Sequence variants of a minibinder against an LtfC/p132/Gp6 protein

The target was LtfC/p132/Gp6 beta-sandwich domain-containing protein.

Target sequence: MVEVTELGRELQRVTVILSAGSTWEVTLTPVTFPADTKVTLTMGDRTFPATVTADSVSWRLAPVDTDPIPAGAQVRVHCLFPDTPTPTPVAWLKGTVQRDD

Starting binder sequence: GRIIFENPEENARKDAKLLKKIKKKRGLSLKELEKLIIEASFFKFNQVLILKFLLEESSEEDFSPEERKFLEKMYNKLLERVKKLIQ

Computed backbone of the complex, before any changes:
Amino acid sequence: MVEVTELGRELQRVTVILSAGSTWEVTLTPVTFPADTKVTLTMGDRTFPATVTADSVSWRLAPVDTDPIPAGAQVRVHCLFPDTPTPTPVAWLKGTVQRDD
Amino acid sequence: GRIIFENPEENARKDAKLLKKIKKKRGLSLKELEKLIIEASFFKFNQVLILKFLLEESSEEDFSPEERKFLEKMYNKLLERVKKLIQ
């Protein structure tokens, strides 16, 4: 029996590539989110809110924020959709950090 | 900054194959199929990829000509939305 709950279950895997002393700037587009959707990127112990528009998600992180993050750090991207009575947290992307220092 | 999406077509192809199996096993209406495609991914581009593989990797045993025409319309409409947003 094929279970509908298996559809879309596997999160998209990504690799974040960081370079020492460099700004990390990424825009993910096109996406479509309800207004006021929040998106966060976690790399290891650090969490970074995204700038979210109607059709894009972006980050611009300075070296002071990314230089301490080791290769192999877990990457998670989560969305928080503005549902009522409570917002809905949803995992979106997973992966690891790679460094090319 | 750099971020690499690993094998995005692989996930979409797996979902397309699963949708075909669900349709064959349970019999899905076109509306039910549309709903499942939309719910399979929050990323609009992945919905386009699922439809691409449904159309490319199916036969008349999978979808009748009428069903295929519906999927083609859905694919083209969704692809046009995606293109408009990135331009």

All structures and outcomes were computed rather than measured, with the effects of mutations inferred from a model's assessment of the interface.

Step 1. The mutation p.Lys25Glu, in the binder's first helix, left predicted binding essentially unchanged. Lys25 had no stable contact with the target, whereas glutamate formed a hydrogen bond to the backbone of target Val2. A bond so near the end of the target chain may have been too exposed to water to count for much. The starting design remained the current lead.

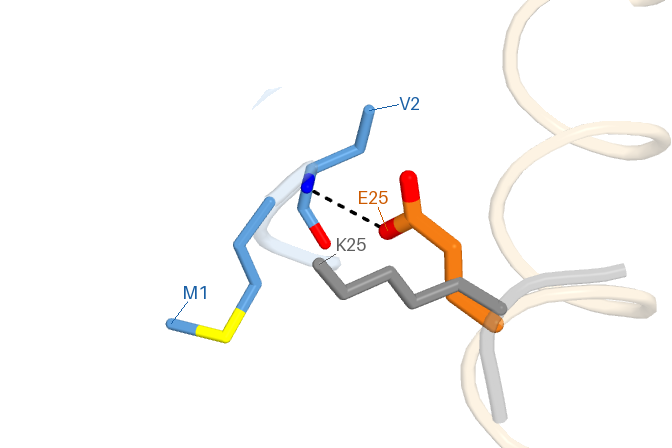
The p.Lys25Glu site with the old binder laid onto the new pose, showing the old side chain in gray, the new one in orange, and target Met1 and Val2 in blue. Only one of the repeated predictions is pictured each time, with dashes for its possible hydrogen bonds; the description keeps to bonds found in a majority of the models.

Step 2. Together, p.Asn11Ile in the first helix and p.Leu85Asn in the fourth improved predicted binding. Asn11 had only grazed target Glu10, Leu11 and Gln12, but isoleucine settled against Glu10 and Gln12, plausibly using the nonpolar stretches of their side chains. Asn85 kept leucine's contact with target Pro30 and added Thr29. Either mutation could have produced the gain, and both entered the current lead.

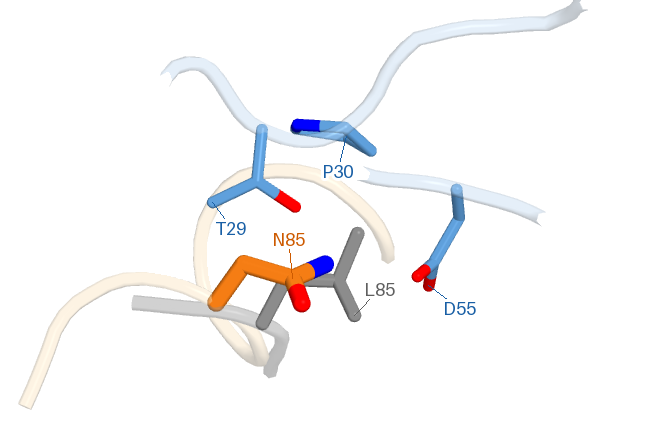
The p.Leu85Asn site near target Thr29, Pro30 and Asp55, with the old binder laid onto the new pose.

Step 3. With p.Ile86Asn, near the end of the fourth helix, predicted binding stayed about the same. Neither side chain engaged the target consistently, which probably explained why a polar residue could stand in for a hydrophobic one. The mutation was not kept.

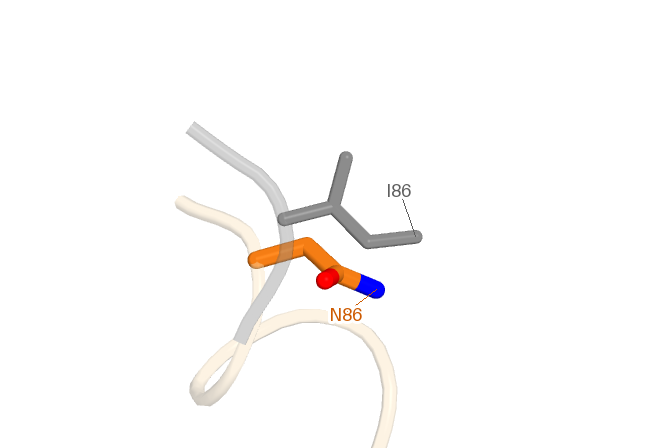
The p.Ile86Asn site, with no target residue close enough to be drawn.

Step 4. Predicted binding improved when p.Arg81Ile and p.Asn85Ala were combined in the fourth helix. Arg81 had brushed target Pro30, Val31 and Asp55, while isoleucine brushed only Pro30. Ala85 still rested on Pro30 but gave up target Thr29. These reduced contacts did not explain the gain, although nonpolar side chains might have suited the surroundings of the proline ring. Both mutations were carried forward.

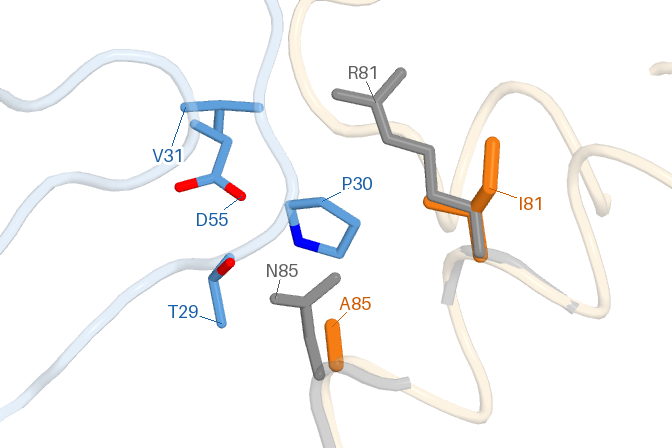
The mutations p.Asn85Ala and p.Arg81Ile beside target Thr29, Pro30, Val31 and Asp55.

Step 5. In the binder's strand, p.Arg2Val made no appreciable difference to predicted binding. Like arginine, valine lay against target Ile17 and used its backbone to form hydrogen bonds with Ile17 and Trp24. The position therefore seemed to work largely through its main chain, with little need for a positive charge. The current lead kept Arg2.

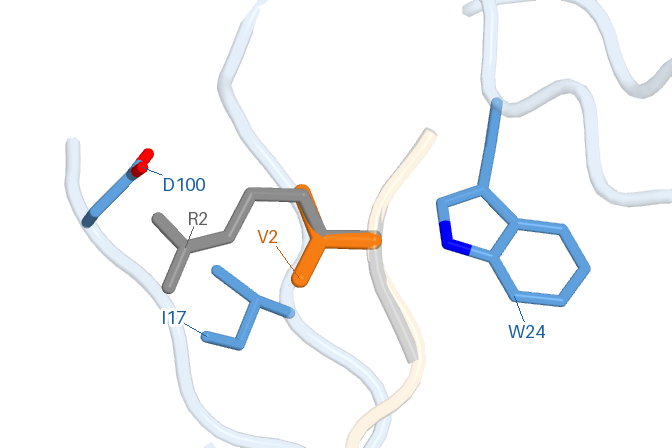
The p.Arg2Val site with target Ile17, Trp24 and Asp100.

Step 6. Pairing p.Arg2Met in the strand with p.Ala40Gln in the second helix reduced predicted binding. Met2 preserved arginine's contacts, and Gln40 still met target Leu7. However, binder Asp15 lost both its contact with Leu7 and its hydrogen bond to the backbone of target Gly8. Since position 2 had tolerated valine, crowding by the larger glutamine was the likelier cause, though it was not tested alone. Both mutations were dropped.

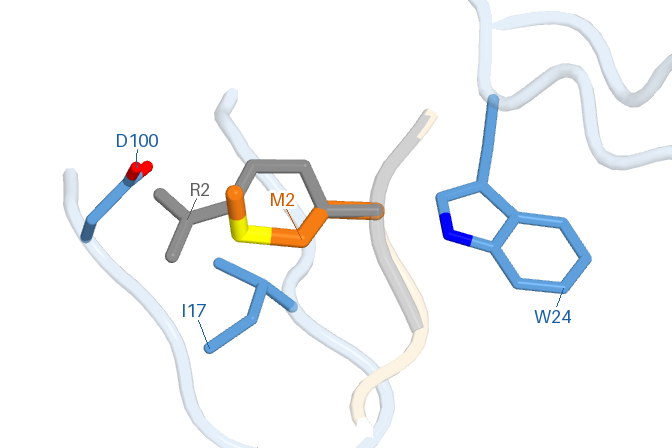
The p.Arg2Met site with target Ile17, Trp24 and Asp100.

Step 7. The combination of p.Glu6Pro, in the loop after the strand, and p.Arg13Lys, in the binder's first helix, greatly reduced predicted binding. Glu6 had made backbone hydrogen bonds with target Gln12 and Arg13, as well as a hydrogen bond to Thr15. Proline lost these and merely leaned on target Arg13, consistent with its lack of a backbone amide hydrogen and a polar side chain. Binder position 13 had no lasting target contact in either form. New contacts from binder Phe43 to target Leu28 and Trp92 did not compensate, and the current lead stood.

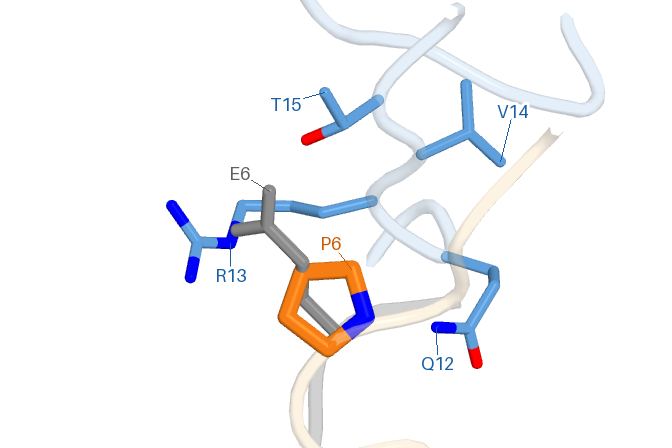
The p.Glu6Pro site alongside target Gln12, Arg13, Val14 and Thr15.

Step 8. A variant carrying p.Glu6Arg in the same loop and p.Ala85Leu in the fourth helix showed reduced predicted binding. Arg6 retained glutamate's interactions and Leu85 still touched target Pro30, so the contacts offered no explanation. Placing a positive charge beside target Arg13 may have been unfavorable, or the added bulk at position 85 may have mattered. Neither mutation was retained.

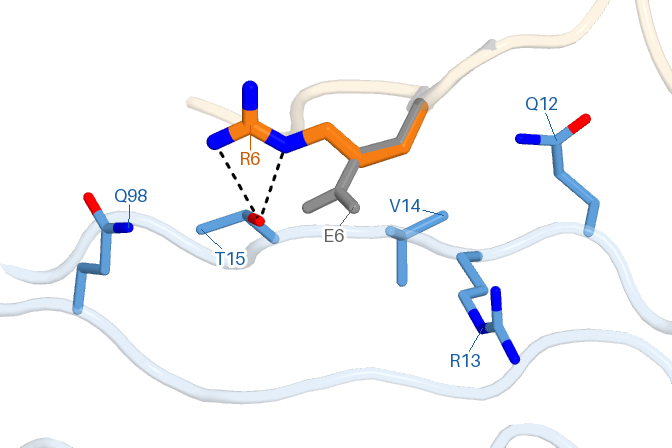
The p.Glu6Arg site with target Gln12, Arg13, Val14, Thr15 and Gln98.

Step 9. After p.Ile3His in the strand and p.Ala85Phe in the fourth helix, predicted binding was sharply reduced. In the current lead, Ile3 nestled against target Val14, Val16 and Val26, and Ala85 against Pro30. The variant could not be placed reliably on the target, leaving its contacts unknown. Polar histidine might have been a poor match for the valines, and phenylalanine might have been too large beside Pro30. The pair was discarded.

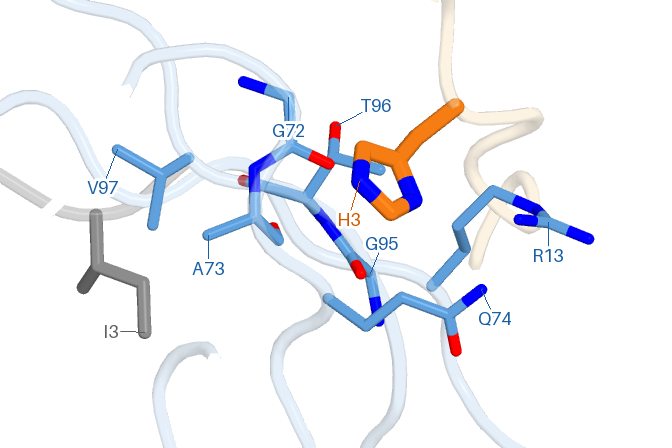
The p.Ile3His site with the variant laid onto the earlier design's pose, showing target residues including Arg13, Gln74, Thr96 and Val97.

Step 10. Introducing p.Lys21Asn into the first helix left predicted binding much as it was. Lys21 had only skimmed target Glu3, and asparagine made no persistent contact, so there was apparently little to lose. Lysine stayed in the current lead.

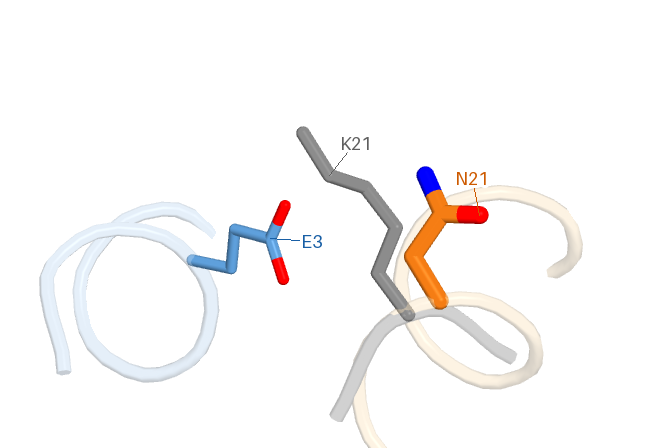
The p.Lys21Asn site near target Glu3.

Step 11. The mutations p.Ile22Arg in the first helix and p.Ala85Pro in the fourth reduced predicted binding. Position 22 traded its packing against target Glu3 and Val4 for a salt bridge with target Glu6, while binder Leu18 shifted from that glutamate to target Thr5. Pro85 lost the contact with target Pro30 and may also have disturbed its helix. The salt bridge apparently failed to offset these changes, and neither mutation was kept.

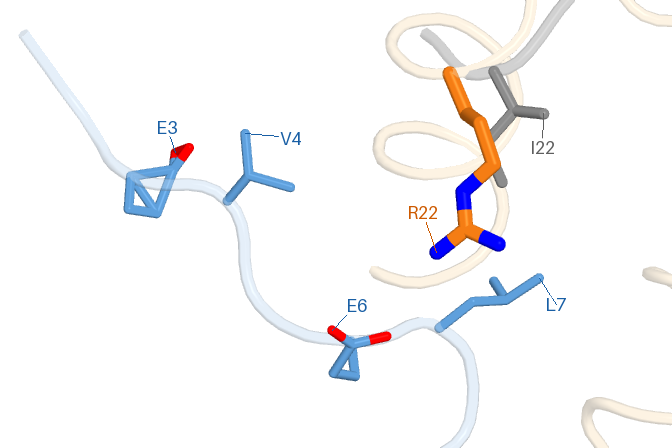
The p.Ile22Arg site with target Glu3, Val4, Glu6 and Leu7.

Step 12. With p.Leu18Ile in the first helix and p.Phe45Ile in the third, predicted binding improved. Ile18 lay against target Glu6 and Leu7, as leucine had. Ile45 lightly touched target Thr29 and Pro30, whereas phenylalanine had made no regular contact, and nearby binder Phe43 gained packing against target Leu28 and Trp92. Better seating of that aromatic ring was a plausible reason, though it could not be assigned to either mutation. This variant became the current lead.

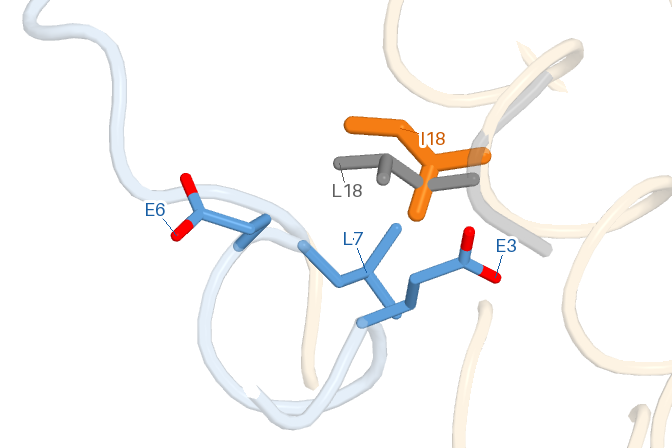
The p.Leu18Ile site with target Glu3, Glu6 and Leu7.

Step 13. Making p.Glu6Asp in the loop together with p.Lys44Ala in the third helix reduced predicted binding. The shorter aspartate kept the backbone bonds but lost the hydrogen bond to target Thr15. Similarly, Ala44 kept its backbone bond and packing with target Pro30 but lost lysine's hydrogen bond to Thr32. Either loss may have outweighed the new contacts, which joined binder Ile18 to target Glu3 and the backbone of binder Phe42 to target Thr32. The variant was set aside.

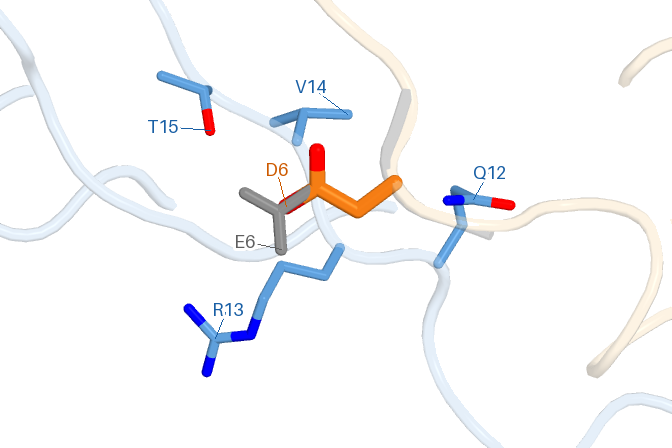
The p.Glu6Asp site beside target Gln12, Arg13, Val14 and Thr15.

Step 14. When p.Phe5Tyr in the strand accompanied p.Lys14Glu in the first helix, predicted binding was greatly reduced. Tyr5 held on to target Gln12 and Val14 but lost Leu28 and Leu93, perhaps because its hydroxyl was costly to bury among leucines. Binder Ile3 picked up a contact with Leu28. Meanwhile, the charge reversal at binder position 14 removed a salt bridge with target Glu10. Both changes were plausible causes, and neither was carried forward.

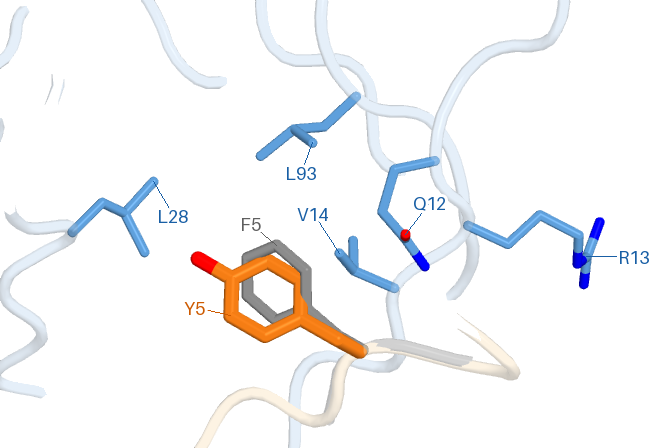
The p.Phe5Tyr site with target Gln12, Arg13, Val14, Leu28 and Leu93.

Step 15. Two strand mutations, p.Ile3Lys and p.Phe5Tyr, reduced predicted binding by a wide margin. No trustworthy bound arrangement emerged, so new contacts could not be read. Ile3 and Phe5 had covered target valines and leucines, a surface likely to disfavor both a charge and an added hydroxyl. The current lead was retained.

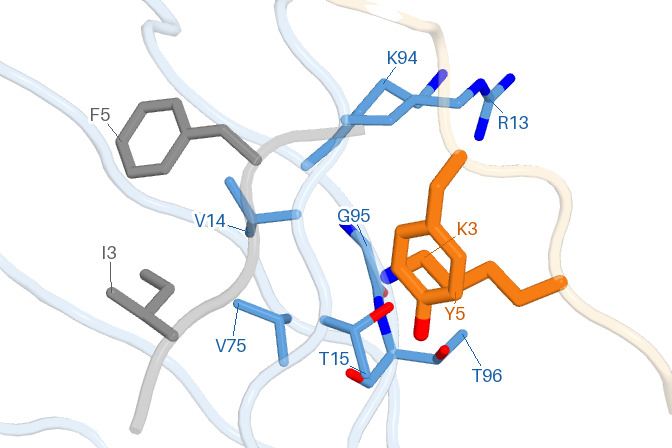
The mutations p.Phe5Tyr and p.Ile3Lys with the variant laid onto the earlier design's pose, showing target residues including Arg13, Val14, Thr15 and Lys94.

Step 16. On its own, p.Gln47Asn in the third helix improved predicted binding. Gln47 had made glancing contact with target Thr32, while the shorter asparagine had no consistent partner on the target. The gain belonged to this mutation, but the contacts did not reveal its cause. Asn47 joined the current lead.

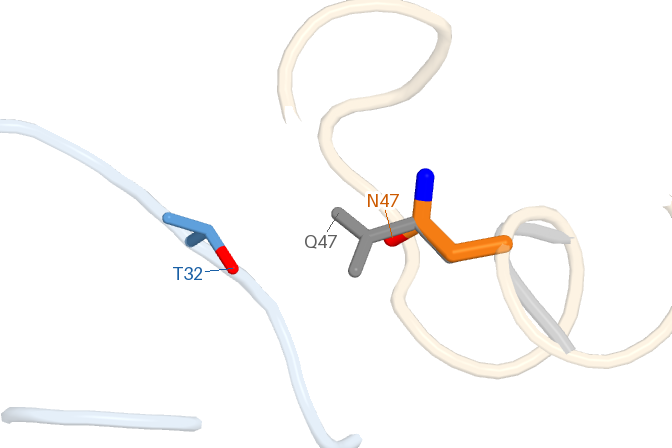
The p.Gln47Asn site near target Thr32.

The best design was the one from step 16, with predicted binding greatly improved over the start. Its net mutations were p.Asn11Ile, p.Leu18Ile, p.Phe45Ile, p.Gln47Asn, p.Arg81Ile and p.Leu85Ala.

Final binder sequence: GRIIFENPEEIARKDAKILKKIKKKRGLSLKELEKLIIEASFFKINNVLILKFLLEESSEEDFSPEERKFLEKMYNKLLEIVKKAIQ

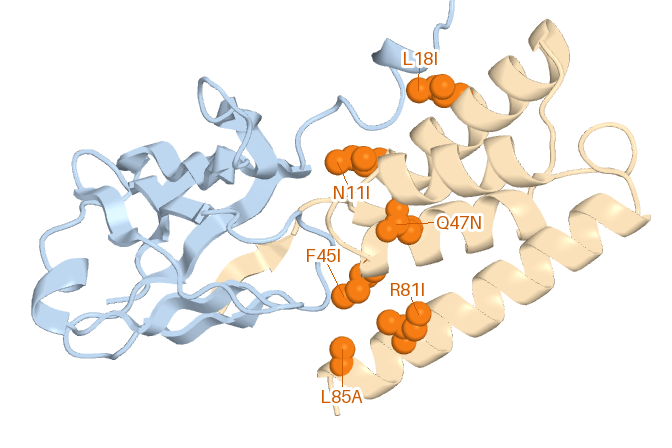
The whole final complex, with the target in pale blue, the binder in pale orange, and side chains that differ from the start as orange spheres.

The predictions favored a binder whose opening strand paired with the target backbone and presented hydrophobic side chains: Ile3 toward target Val14, Val16 and Val26, and Phe5 toward Val14, Leu28 and Leu93. At binder position 6, glutamate combined backbone hydrogen bonding with the reach to meet target Thr15, and every variant replacing it fared worse, though each carried another mutation.

Among the helices, the favored design surrounded target Leu7 with Asp15, Ile18, Leu19, Leu36 and a small Ala40. Binder Ile11 and Ile22 supplied nonpolar contacts with target Gln12 and Val4, respectively, and Lys14 offered a positive charge to target Glu10. The binder's aromatic Phe42 and Phe43 covered the hydrophobic patch around target Trp92, while its Lys44, Val82 and Ala85 rested against target Pro30. Asparagine was preferred to glutamine at binder position 47.

On the evidence of paired mutations, the predictions argued against polar or charged groups at binder positions 3 and 5, a negative charge at 14, arginine at 22, extra bulk at 40, truncation at 44, and proline at 6 or 85. They gave no clear reward for added polar contacts near the target's amino terminus.